Researcher: The most distinctive residue at this site is the serine of the Asp-Ser-Leu motif, which bears the phosphopantetheine arm in acyl carrier proteins. The target is one such protein, from Actinomycetota: MALSQADVLAGIKEIVEEVAGIPAASIELDKNFTEDLEVDSLSMVEVVVACEERFGVKIPDEKVTELATVGDAVNFIVNAAA

The starting antibody Fv, numbered sequentially along each chain, is: VH: QVQLQQSGAELAKPGASVNLSCKASGYTSDNYVMHWVKQRPGQGLEWIGYILQRYGLVSYNQQFKDKATLTADKSSSTAYMQLSRLTYEDSSVYYCARHDFVGPDSSVKLDVWGTGTTVTVSS VL: DVLMTQIPLSLPVSLGDQASISCRSSQNLLPRRGNKHLEWYLQKPGQSPKLLIYKVSNRASGVPDRFSGSGSGTDFTLKISRVEAEDLGVYYCFQSATSTKTFGSGTKLEIK

Predicted starting complex, target first:
């Protein structure tokens, strides 16, 4: 079950908007979750859990702090689902 | 079904440090956040901070970042708060309260509270 | 930090009265998910706080339907349609929409 980059990005935008209240339009691949989008640590964990459920992937605990940008998260999820 | 057991009352001198513990039991998920709350006698509630035990991530109210240190021992399901350089204004009841990620509701809701630990700072 | 101001500070009632408690934030919470991160707690004398309402208007498990929450933006309200003796104590609102979480100043519900 392959996921496209576009599908993953669209899903991440929906999740981040719902969890963190950040407008989906401001969420782009080059944005840093904490520095640009101001997603705090608690919200970031909530986003990770929602992504695992939405995309059927497992995100290792050590990766939670390593996924700095939206693009990092998209790439990880696309590769994990492949 | 989750219960939080807090350590016993503390009596300390000004300038000392104390360590408070909060042990969780009764499980539905490994994804939980432990919050700490201060209440001075006859006063309201002040949010101190939280620790995400699974990840070791902490967040502090700025007013407490030089006062409180939050840690956890995942193997014993116990969260700790150290209060340092105690003053008379640190005399309070300190609660731990648990926020669980289980289910579709991701709001910060503190639905399980400990019974509180009284800290008294006295000469 | 977001300051949460509760009005009134003390609310004397007779049993069976309707009660209304207001909580106002110093910042508009809507842009940051305020409709999901506003809670109400009751602390009875000598007890730990207990959750009453989460996400502005959802009753926690076991909370009677005489409790209702509403509001958005900066203004939030807790209503009790018919006050019972078990409802007496101090009510706190709590916002978690920002990084620093903030309790309201508290409202003591007490008998006239």
């Amino acid at each position: 079950m392959a996921l496209s980059q576009a599908d993953v990005l669209a899903g991440i935008k929906e999740i981040v908007e719902e969890v963190a209240g950040i407008p989906a339009a401001s969420i782009e691949l080059d944005k840093n979750f904490t520095e640009d989008l101001e997603v705090d640590s608690l919200s970031m964990v909530e986003v990770v859990v929602a992504c695992e459920e939405r995309f059927g992937v497992k995100i290792p605990d050590e990766k939670v702090t390593e996924l700095a940008t939206v693009g990092d998260a998209v790439n990880f999820i696309v590769n994990a689902a492949a | 079904q989750v219960q939080l057991q807090q350590s016993g009352a503390e009596l300390a001198k000004p300038g000392a440090s104390v360590n408070l513990s909060c042990k969780a039991s009764g499980y539905t998920s490994d994804n939980y956040v432990m919050h700490w709350v201060k209440q001075r006698p006859g006063q309201g509630l002040e949010w101190i901070g939280y620790i995400l035990q699974r990840y070791g991530l902490v967040s502090y109210n700025q007013q407490f970042k030089d006062k409180a240190t939050l840690t956890a021992d995942k193997s014993s399901s116990t969260a700790y708060m150290q209060l340092s350089r105690l003053t008379y204004e640190d005399s309070s009841v300190y609660y731990c309260a648990r926020h669980d990620f289980v289910g579709p509701d991701s709001s910060v809701k503190l639905d399980v509270w400990g019974t509180g630990t009284t800290v008294t700072v006295s000469s | 930090d977001v300051l949460m101001t509760q009005i009134p500070l003390s609310l004397p009632v007779s049993l069976g009265d309707q009660a209304s408690i207001s909580c106002r934030s110093s910042q508009n919470l809507l842009p940051r998910r305020g409709n999901k991160h506003l809670e109400w707690y009751l602390q009875k004398p000598g007890q730990s706080p207990k959750l009453l309402i989460y996400k502005v208007s959802n009753r926690a498990s076991g909370v009677p339907d005489r409790f209702s929450g509403s509001g958005s933006g900066t203004d939030f309200t807790l209503k009790i349609s018919r006050v019972e003796a078990e409802d007496l104590g101090v009510y706190y609102c709590f916002q978690s929409a920002t990084s620093t979480k903030t309790f309201g100043s508290g409202t003591k519900l007490e008998i006239k």

How do the two meet?

Modeller: Every structure and effect here comes from computed predictions, not measurements. The target's serine, Ser41, begins a helix that exposes hydrophobic Leu42 and Val45, with acidic Glu18, Asp40, Glu46 and Asp61 around them. Heavy-chain CDR-H2 and CDR-H3 cover the hydrophobic patch, while basic side chains reach toward the rim. Each round is compared with the template, the best design so far.

Researcher: True or false: heavy-chain Tyr50Phe/Leu57Ala and the template bind about equally?

Modeller: False; the variant is predicted to bind worse. In the template, heavy-chain Tyr50 rests against target Leu42 and hydrogen-bonds to its backbone, while Leu57 grazes target Ser41, Val45 and Thr65. Losing the hydroxyl or the leucine's bulk could each matter, but the variant cannot be placed reliably enough to say.

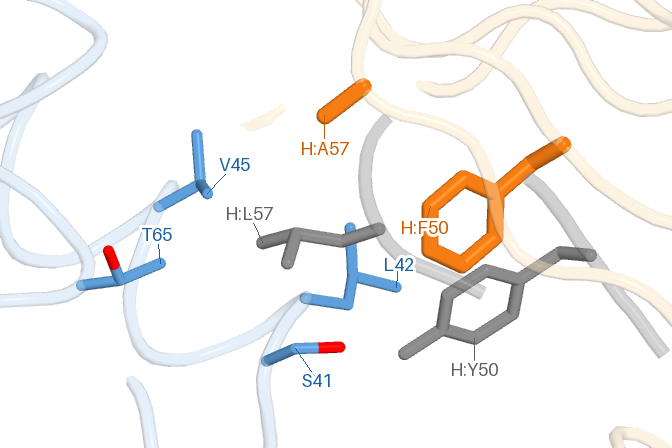
Heavy-chain Tyr50Phe/Leu57Ala near target Ser41, Leu42, Val45 and Thr65, with old side chains gray, new ones orange and target residues blue. The close-ups each come from a single predicted structure, whose polar contacts are dashed; the text counts only contacts that most of the models share.

Researcher: Does heavy-chain Gly103Thr/Pro104Thr with light-chain Pro31Val/Arg32Lys improve or worsen binding?

Modeller: It improves predicted binding and becomes the template. Heavy-chain Thr103 meets target Val45 and Val49, where glycine had no steady contact. Light-chain Lys32 lies against target Glu17 and Glu18 and forms a salt bridge with Glu17, whereas arginine only skimmed the surface. The other two make light contact. Both hydrophobic coverage and charge pairing may help, but with four changes and a shifted pose, none gets individual credit.

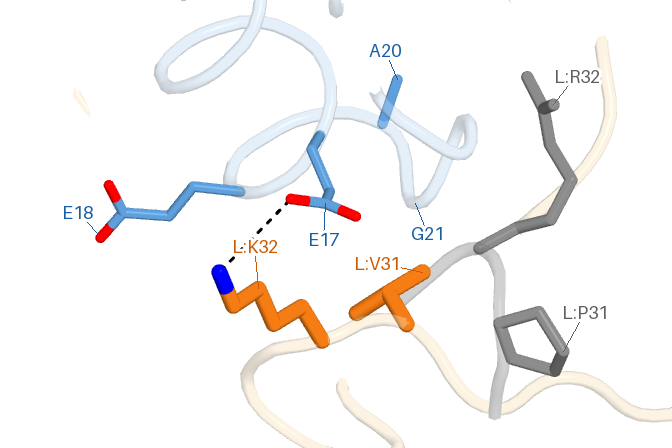
Light-chain Pro31Val/Arg32Lys near target Glu17, Glu18, Ala20 and Gly21, with the old binder overlaid on the new pose.

Researcher: Quick check on heavy-chain Tyr50Phe/Tyr55Gln/Phe101Arg with light-chain Arg33Tyr: gain, loss or wash?

Modeller: A large predicted loss, with no dependable pose. In the template, those three heavy-chain rings cover target Leu42, Val45 and Val64, and light-chain Arg33 pairs with target Glu46. Putting polar groups over hydrophobic residues while removing a complementary charge plausibly hurts twice.

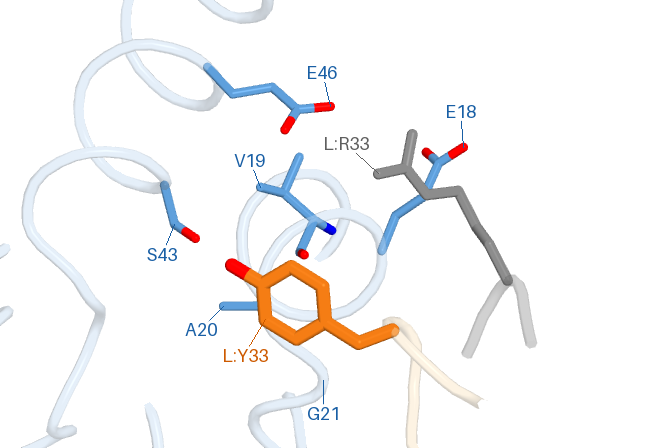
Light-chain Arg33Tyr near target Glu18, Val19 and Glu46, with the variant overlaid on the earlier pose.

Researcher: So if I introduce heavy-chain Leu52Phe, does binding go down?

Modeller: No, predicted binding goes up, and we keep it. The leucine only brushes target Leu42 and Val45, whereas phenylalanine sits firmly against Leu42. This substitution stands alone, so the gain is its own, probably because the larger ring fills a hydrophobic gap.

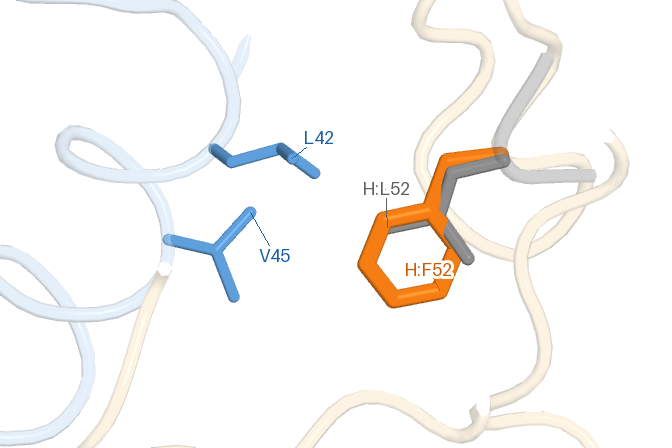
Heavy-chain Leu52Phe beside target Leu42 and Val45.

Researcher: True or false: heavy-chain Tyr50Val/Thr103Pro/Ser106Val with light-chain Arg33Lys matches the template?

Modeller: False; it is expected to bind worse. Heavy-chain Ser106 hydrogen-bonds to target Ser43 and Glu46, and valine loses those bonds. Heavy-chain Val50 still touches target Leu42 but lacks the backbone bond, and Pro103 keeps the contact with target Val49. Light-chain Lys33 loses arginine's salt bridges to target Glu18 and Glu46. Heavy-chain Ser59 gains bonds to target Ser41, apparently too little compensation.

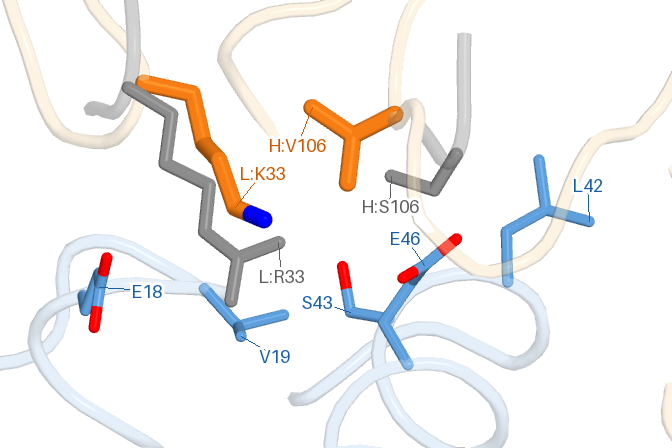
Heavy-chain Ser106Val and light-chain Arg33Lys near target Glu18, Leu42, Ser43 and Glu46.

Researcher: Can you tell me whether light-chain Ser99Ile improves or worsens binding?

Modeller: Neither; it looks neutral in the prediction, so the template stays. Isoleucine makes fuller contact with target Asp40 than serine does, but a hydrocarbon against a carboxylate may offer little.

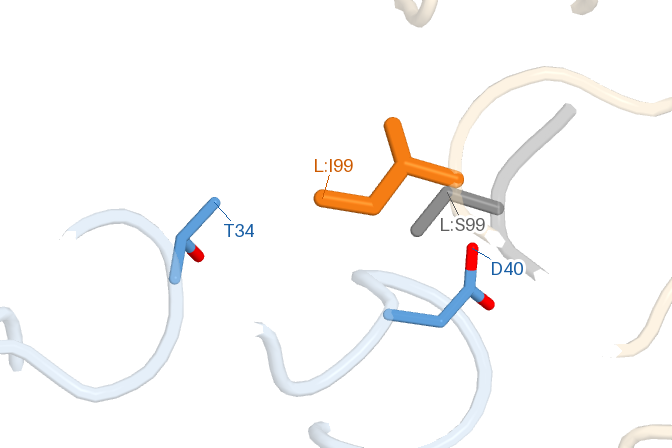
Light-chain Ser99Ile near target Thr34 and Asp40.

Researcher: Light-chain Val56Ala/Thr100Asn: gain, loss or wash?

Modeller: A predicted gain, and both carry forward. Neither position has steady target contact before or after. Light-chain Arg33 gains contact with target Val19 and Glu46, so the effect may be indirect, but the contacts don't establish a cause.

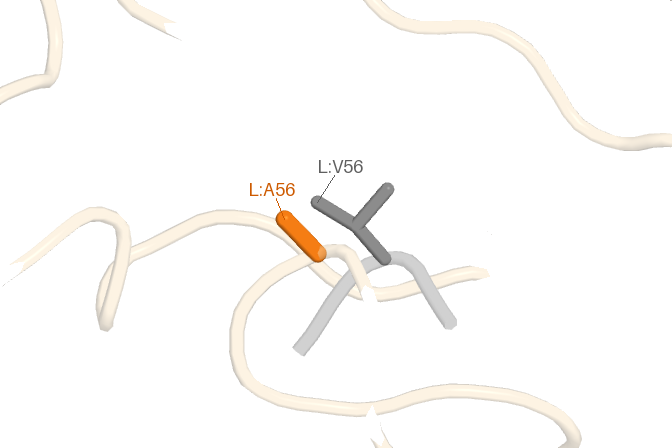
Light-chain Val56Ala, with no target residue close enough to draw.

Researcher: If I introduce light-chain Lys36Ser, does binding go down?

Modeller: Yes, it drops in the prediction. The lysine forms a salt bridge with target Glu46, while the short, neutral serine makes no steady contact. Light-chain Arg33 also loses some contact with target Val19 and Glu46. A long positive side chain seems valuable facing this acid.

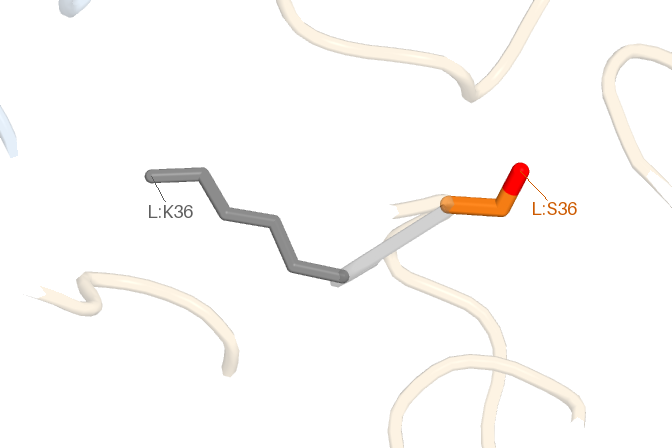
Light-chain Lys36Ser, with the old binder overlaid on the new pose and no target residue close enough to draw.

Researcher: True or false: heavy-chain Thr104Ser with light-chain Val31Glu binds about as well as the template?

Modeller: True, about equally as modelled, so the template stands. Heavy-chain position 104 only grazes target Glu46 either way, and light-chain position 31 goes from skimming target Glu18 through Gly21 to skimming Gly21 alone. Such marginal contact probably explains the tolerance.

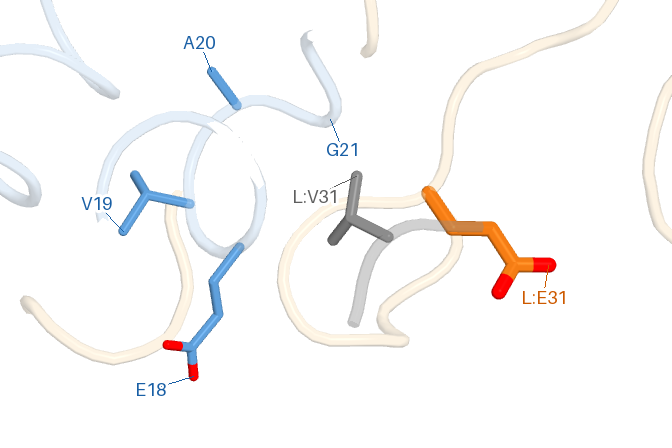
Light-chain Val31Glu near target Glu18, Val19, Ala20 and Gly21.

Researcher: Does heavy-chain Tyr50Asn with light-chain Ser99Asp improve or worsen binding?

Modeller: Neither; predicted binding is about level, and we keep the template. Heavy-chain Asn50 gives up the backbone bond and most contact with target Leu42. Light-chain Asp99 gains hydrogen bonds to target Ser41 but puts a negative charge beside target Asp40, which loses its salt bridge with light-chain Lys101. Gains and losses may cancel. Heavy-chain Tyr50 is evidently replaceable in this combination.

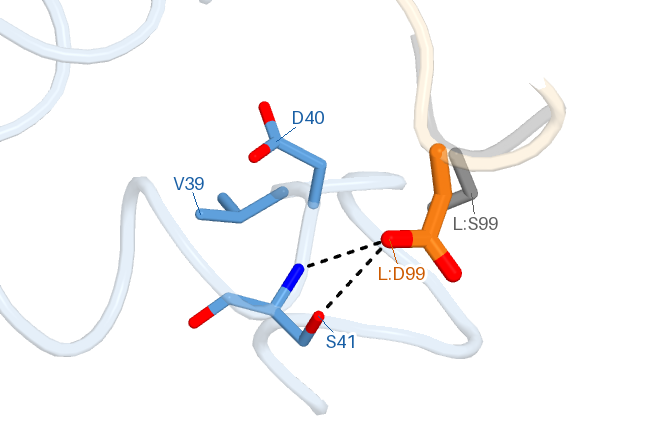
Light-chain Ser99Asp near target Val39, Asp40 and Ser41.

Researcher: Quick check on heavy-chain Leu57Ile with light-chain Leu30Pro: gain, loss or wash?

Modeller: A computed gain, giving a new template. Heavy-chain Ile57 touches target Ser41 and Thr65 just as leucine does, and light-chain Pro30 adds faint contact with target Ala20. Heavy-chain His99 regains contact with target Leu42, while light-chain Lys101 loses its bridge to target Asp40. Proline might steady CDR-L1, but the contacts give no clear explanation.

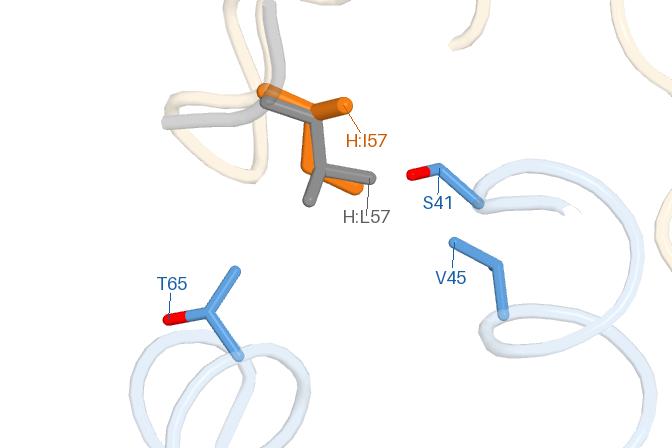
Heavy-chain Leu57Ile near target Ser41, Val45 and Thr65.

Researcher: So with heavy-chain Tyr55Leu/Ser106Asn, does binding go down?

Modeller: Yes, predicted binding falls sharply. Leucine keeps tyrosine's contacts with target Asp61 and Val64 but trades Val45 for Val48. Asparagine touches target Glu46 without serine's hydrogen bonds. The pose shifts, and heavy-chain Phe52 and Phe101 both come off target Leu42. Despite new polar contacts elsewhere, either substitution may be unseating the hydrophobic core.

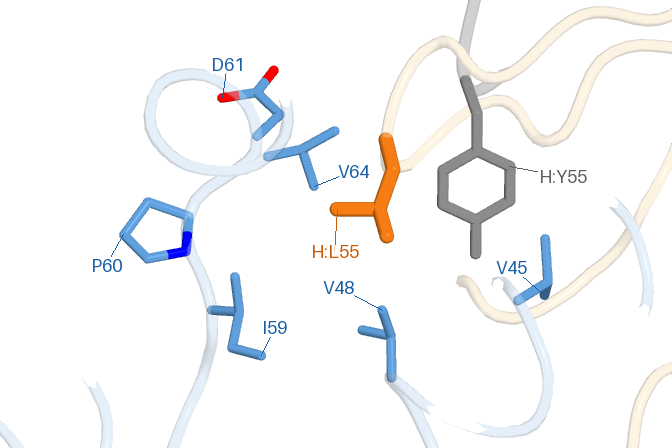
Heavy-chain Tyr55Leu near target Val45, Val48, Asp61 and Val64.

Researcher: True or false: heavy-chain Phe52Glu/Phe101Ile/Ser106Gly with light-chain Ser99Asn matches the template?

Modeller: False; it is predicted to bind far worse, and its placement is uncertain. The template's two phenylalanines cover target Leu42, so one ring gives way to a charge and the other to a smaller group. Glycine also removes the hydroxyl facing target Glu46. Those changes seem likelier causes than light-chain position 99, which only brushes target Asp40 in the template.

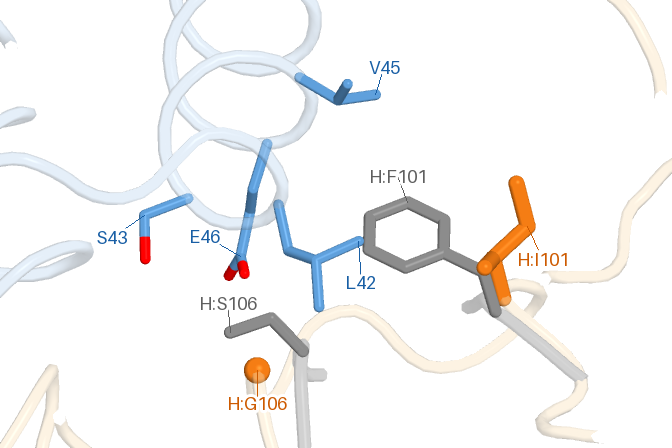
Heavy-chain Phe101Ile/Ser106Gly near target Leu42, Val45 and Glu46, with the variant overlaid on the earlier pose.

Researcher: Can you tell me whether heavy-chain Arg54Tyr with light-chain Ala97Leu improves or worsens binding?

Modeller: It worsens predicted binding. Heavy-chain Tyr54 still reaches target Asp61, but with a neutral hydrogen bond in place of a salt bridge. Light-chain Leu97 loses alanine's faint contact with target Asp40. The missing charge pair is a reasonable suspect, though several other contacts rearrange too.

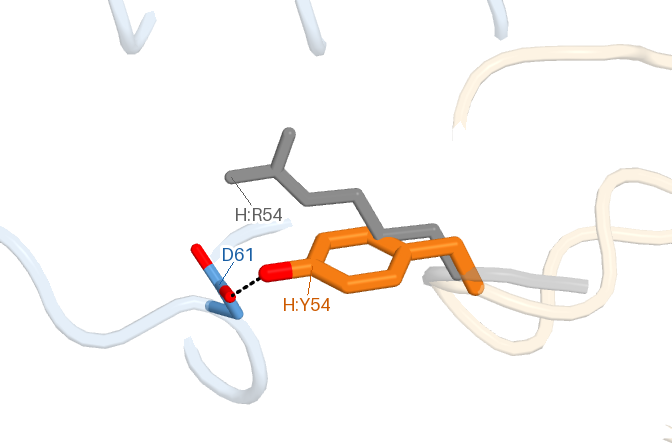
Heavy-chain Arg54Tyr beside target Asp61.

Researcher: Heavy-chain Gln53Pro with light-chain Ser99Ile: gain, loss or wash?

Modeller: A predicted gain, and both are kept. Light-chain Ile99 now lies along target Glu38, Val39 and Asp40, while heavy-chain position 53 has no steady contact either way. Heavy-chain Tyr50 recovers its bond to the target Leu42 backbone, and light-chain Lys101 takes over the target Asp40 salt bridge from Lys32. Light-chain Ser99Ile alone was neutral earlier, so the gain may reflect proline shaping CDR-H2, or a template that now suits isoleucine.

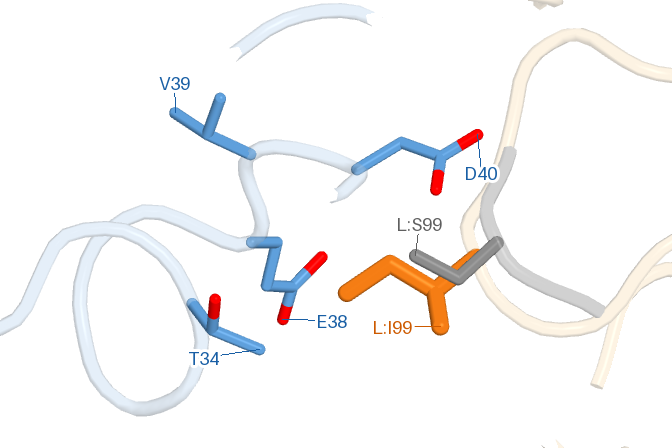
Light-chain Ser99Ile near target Glu38, Val39 and Asp40.

Researcher: Which design is best overall?

Modeller: That one, which is predicted to bind far better than the start, with a confidently modelled interface. It carries heavy-chain Leu52Phe/Gln53Pro/Leu57Ile/Gly103Thr/Pro104Thr and light-chain Leu30Pro/Pro31Val/Arg32Lys/Val56Ala/Ser99Ile/Thr100Asn.

Its sequence is: VH: QVQLQQSGAELAKPGASVNLSCKASGYTSDNYVMHWVKQRPGQGLEWIGYIFPRYGIVSYNQQFKDKATLTADKSSSTAYMQLSRLTYEDSSVYYCARHDFVTTDSSVKLDVWGTGTTVTVSS VL: DVLMTQIPLSLPVSLGDQASISCRSSQNLPVKRGNKHLEWYLQKPGQSPKLLIYKASNRASGVPDRFSGSGSGTDFTLKISRVEAEDLGVYYCFQSATINKTFGSGTKLEIK

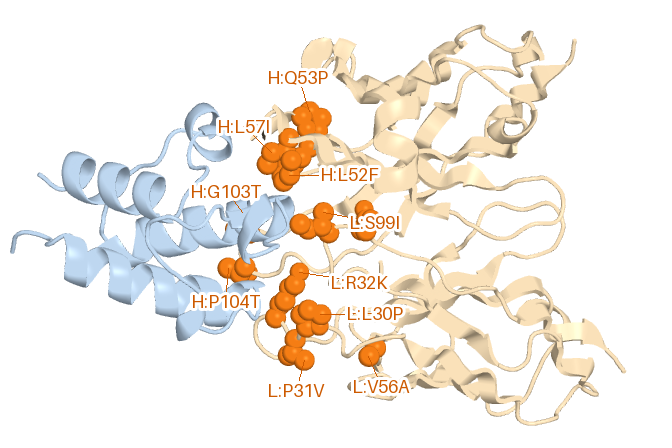
The whole final complex, with the target pale blue, the binder pale orange and side chains that differ from the start as orange spheres.

Researcher: What does this target want from a binder?

Modeller: The predictions favor aromatic cover over target Leu42 and Val45, from heavy-chain Phe52, Tyr55 and Phe101, with Tyr50 helpful but less strictly required. Heavy-chain Ile57 and Thr103 and light-chain Ile99 extend the edges with branched side chains. At target Glu46, they favor a small hydrogen-bonding residue, heavy-chain Ser106.

Around the acidic rim they favor positive charges: heavy-chain Arg54 at target Asp61, light-chain Arg33 at target Glu18 and Glu46, and light-chain Lys101 at target Asp40. Light-chain Lys36 is worth keeping too, although its salt bridge is not among the final contacts.

They disfavor charges over the hydrophobic patch, smaller replacements for heavy-chain Phe52, Tyr55 or Phe101, losing heavy-chain Ser106, and neutralizing the rim's basic partners. Only heavy-chain Phe52 and light-chain Lys36 have support from single substitutions; the rest is inferred from contacts and grouped changes.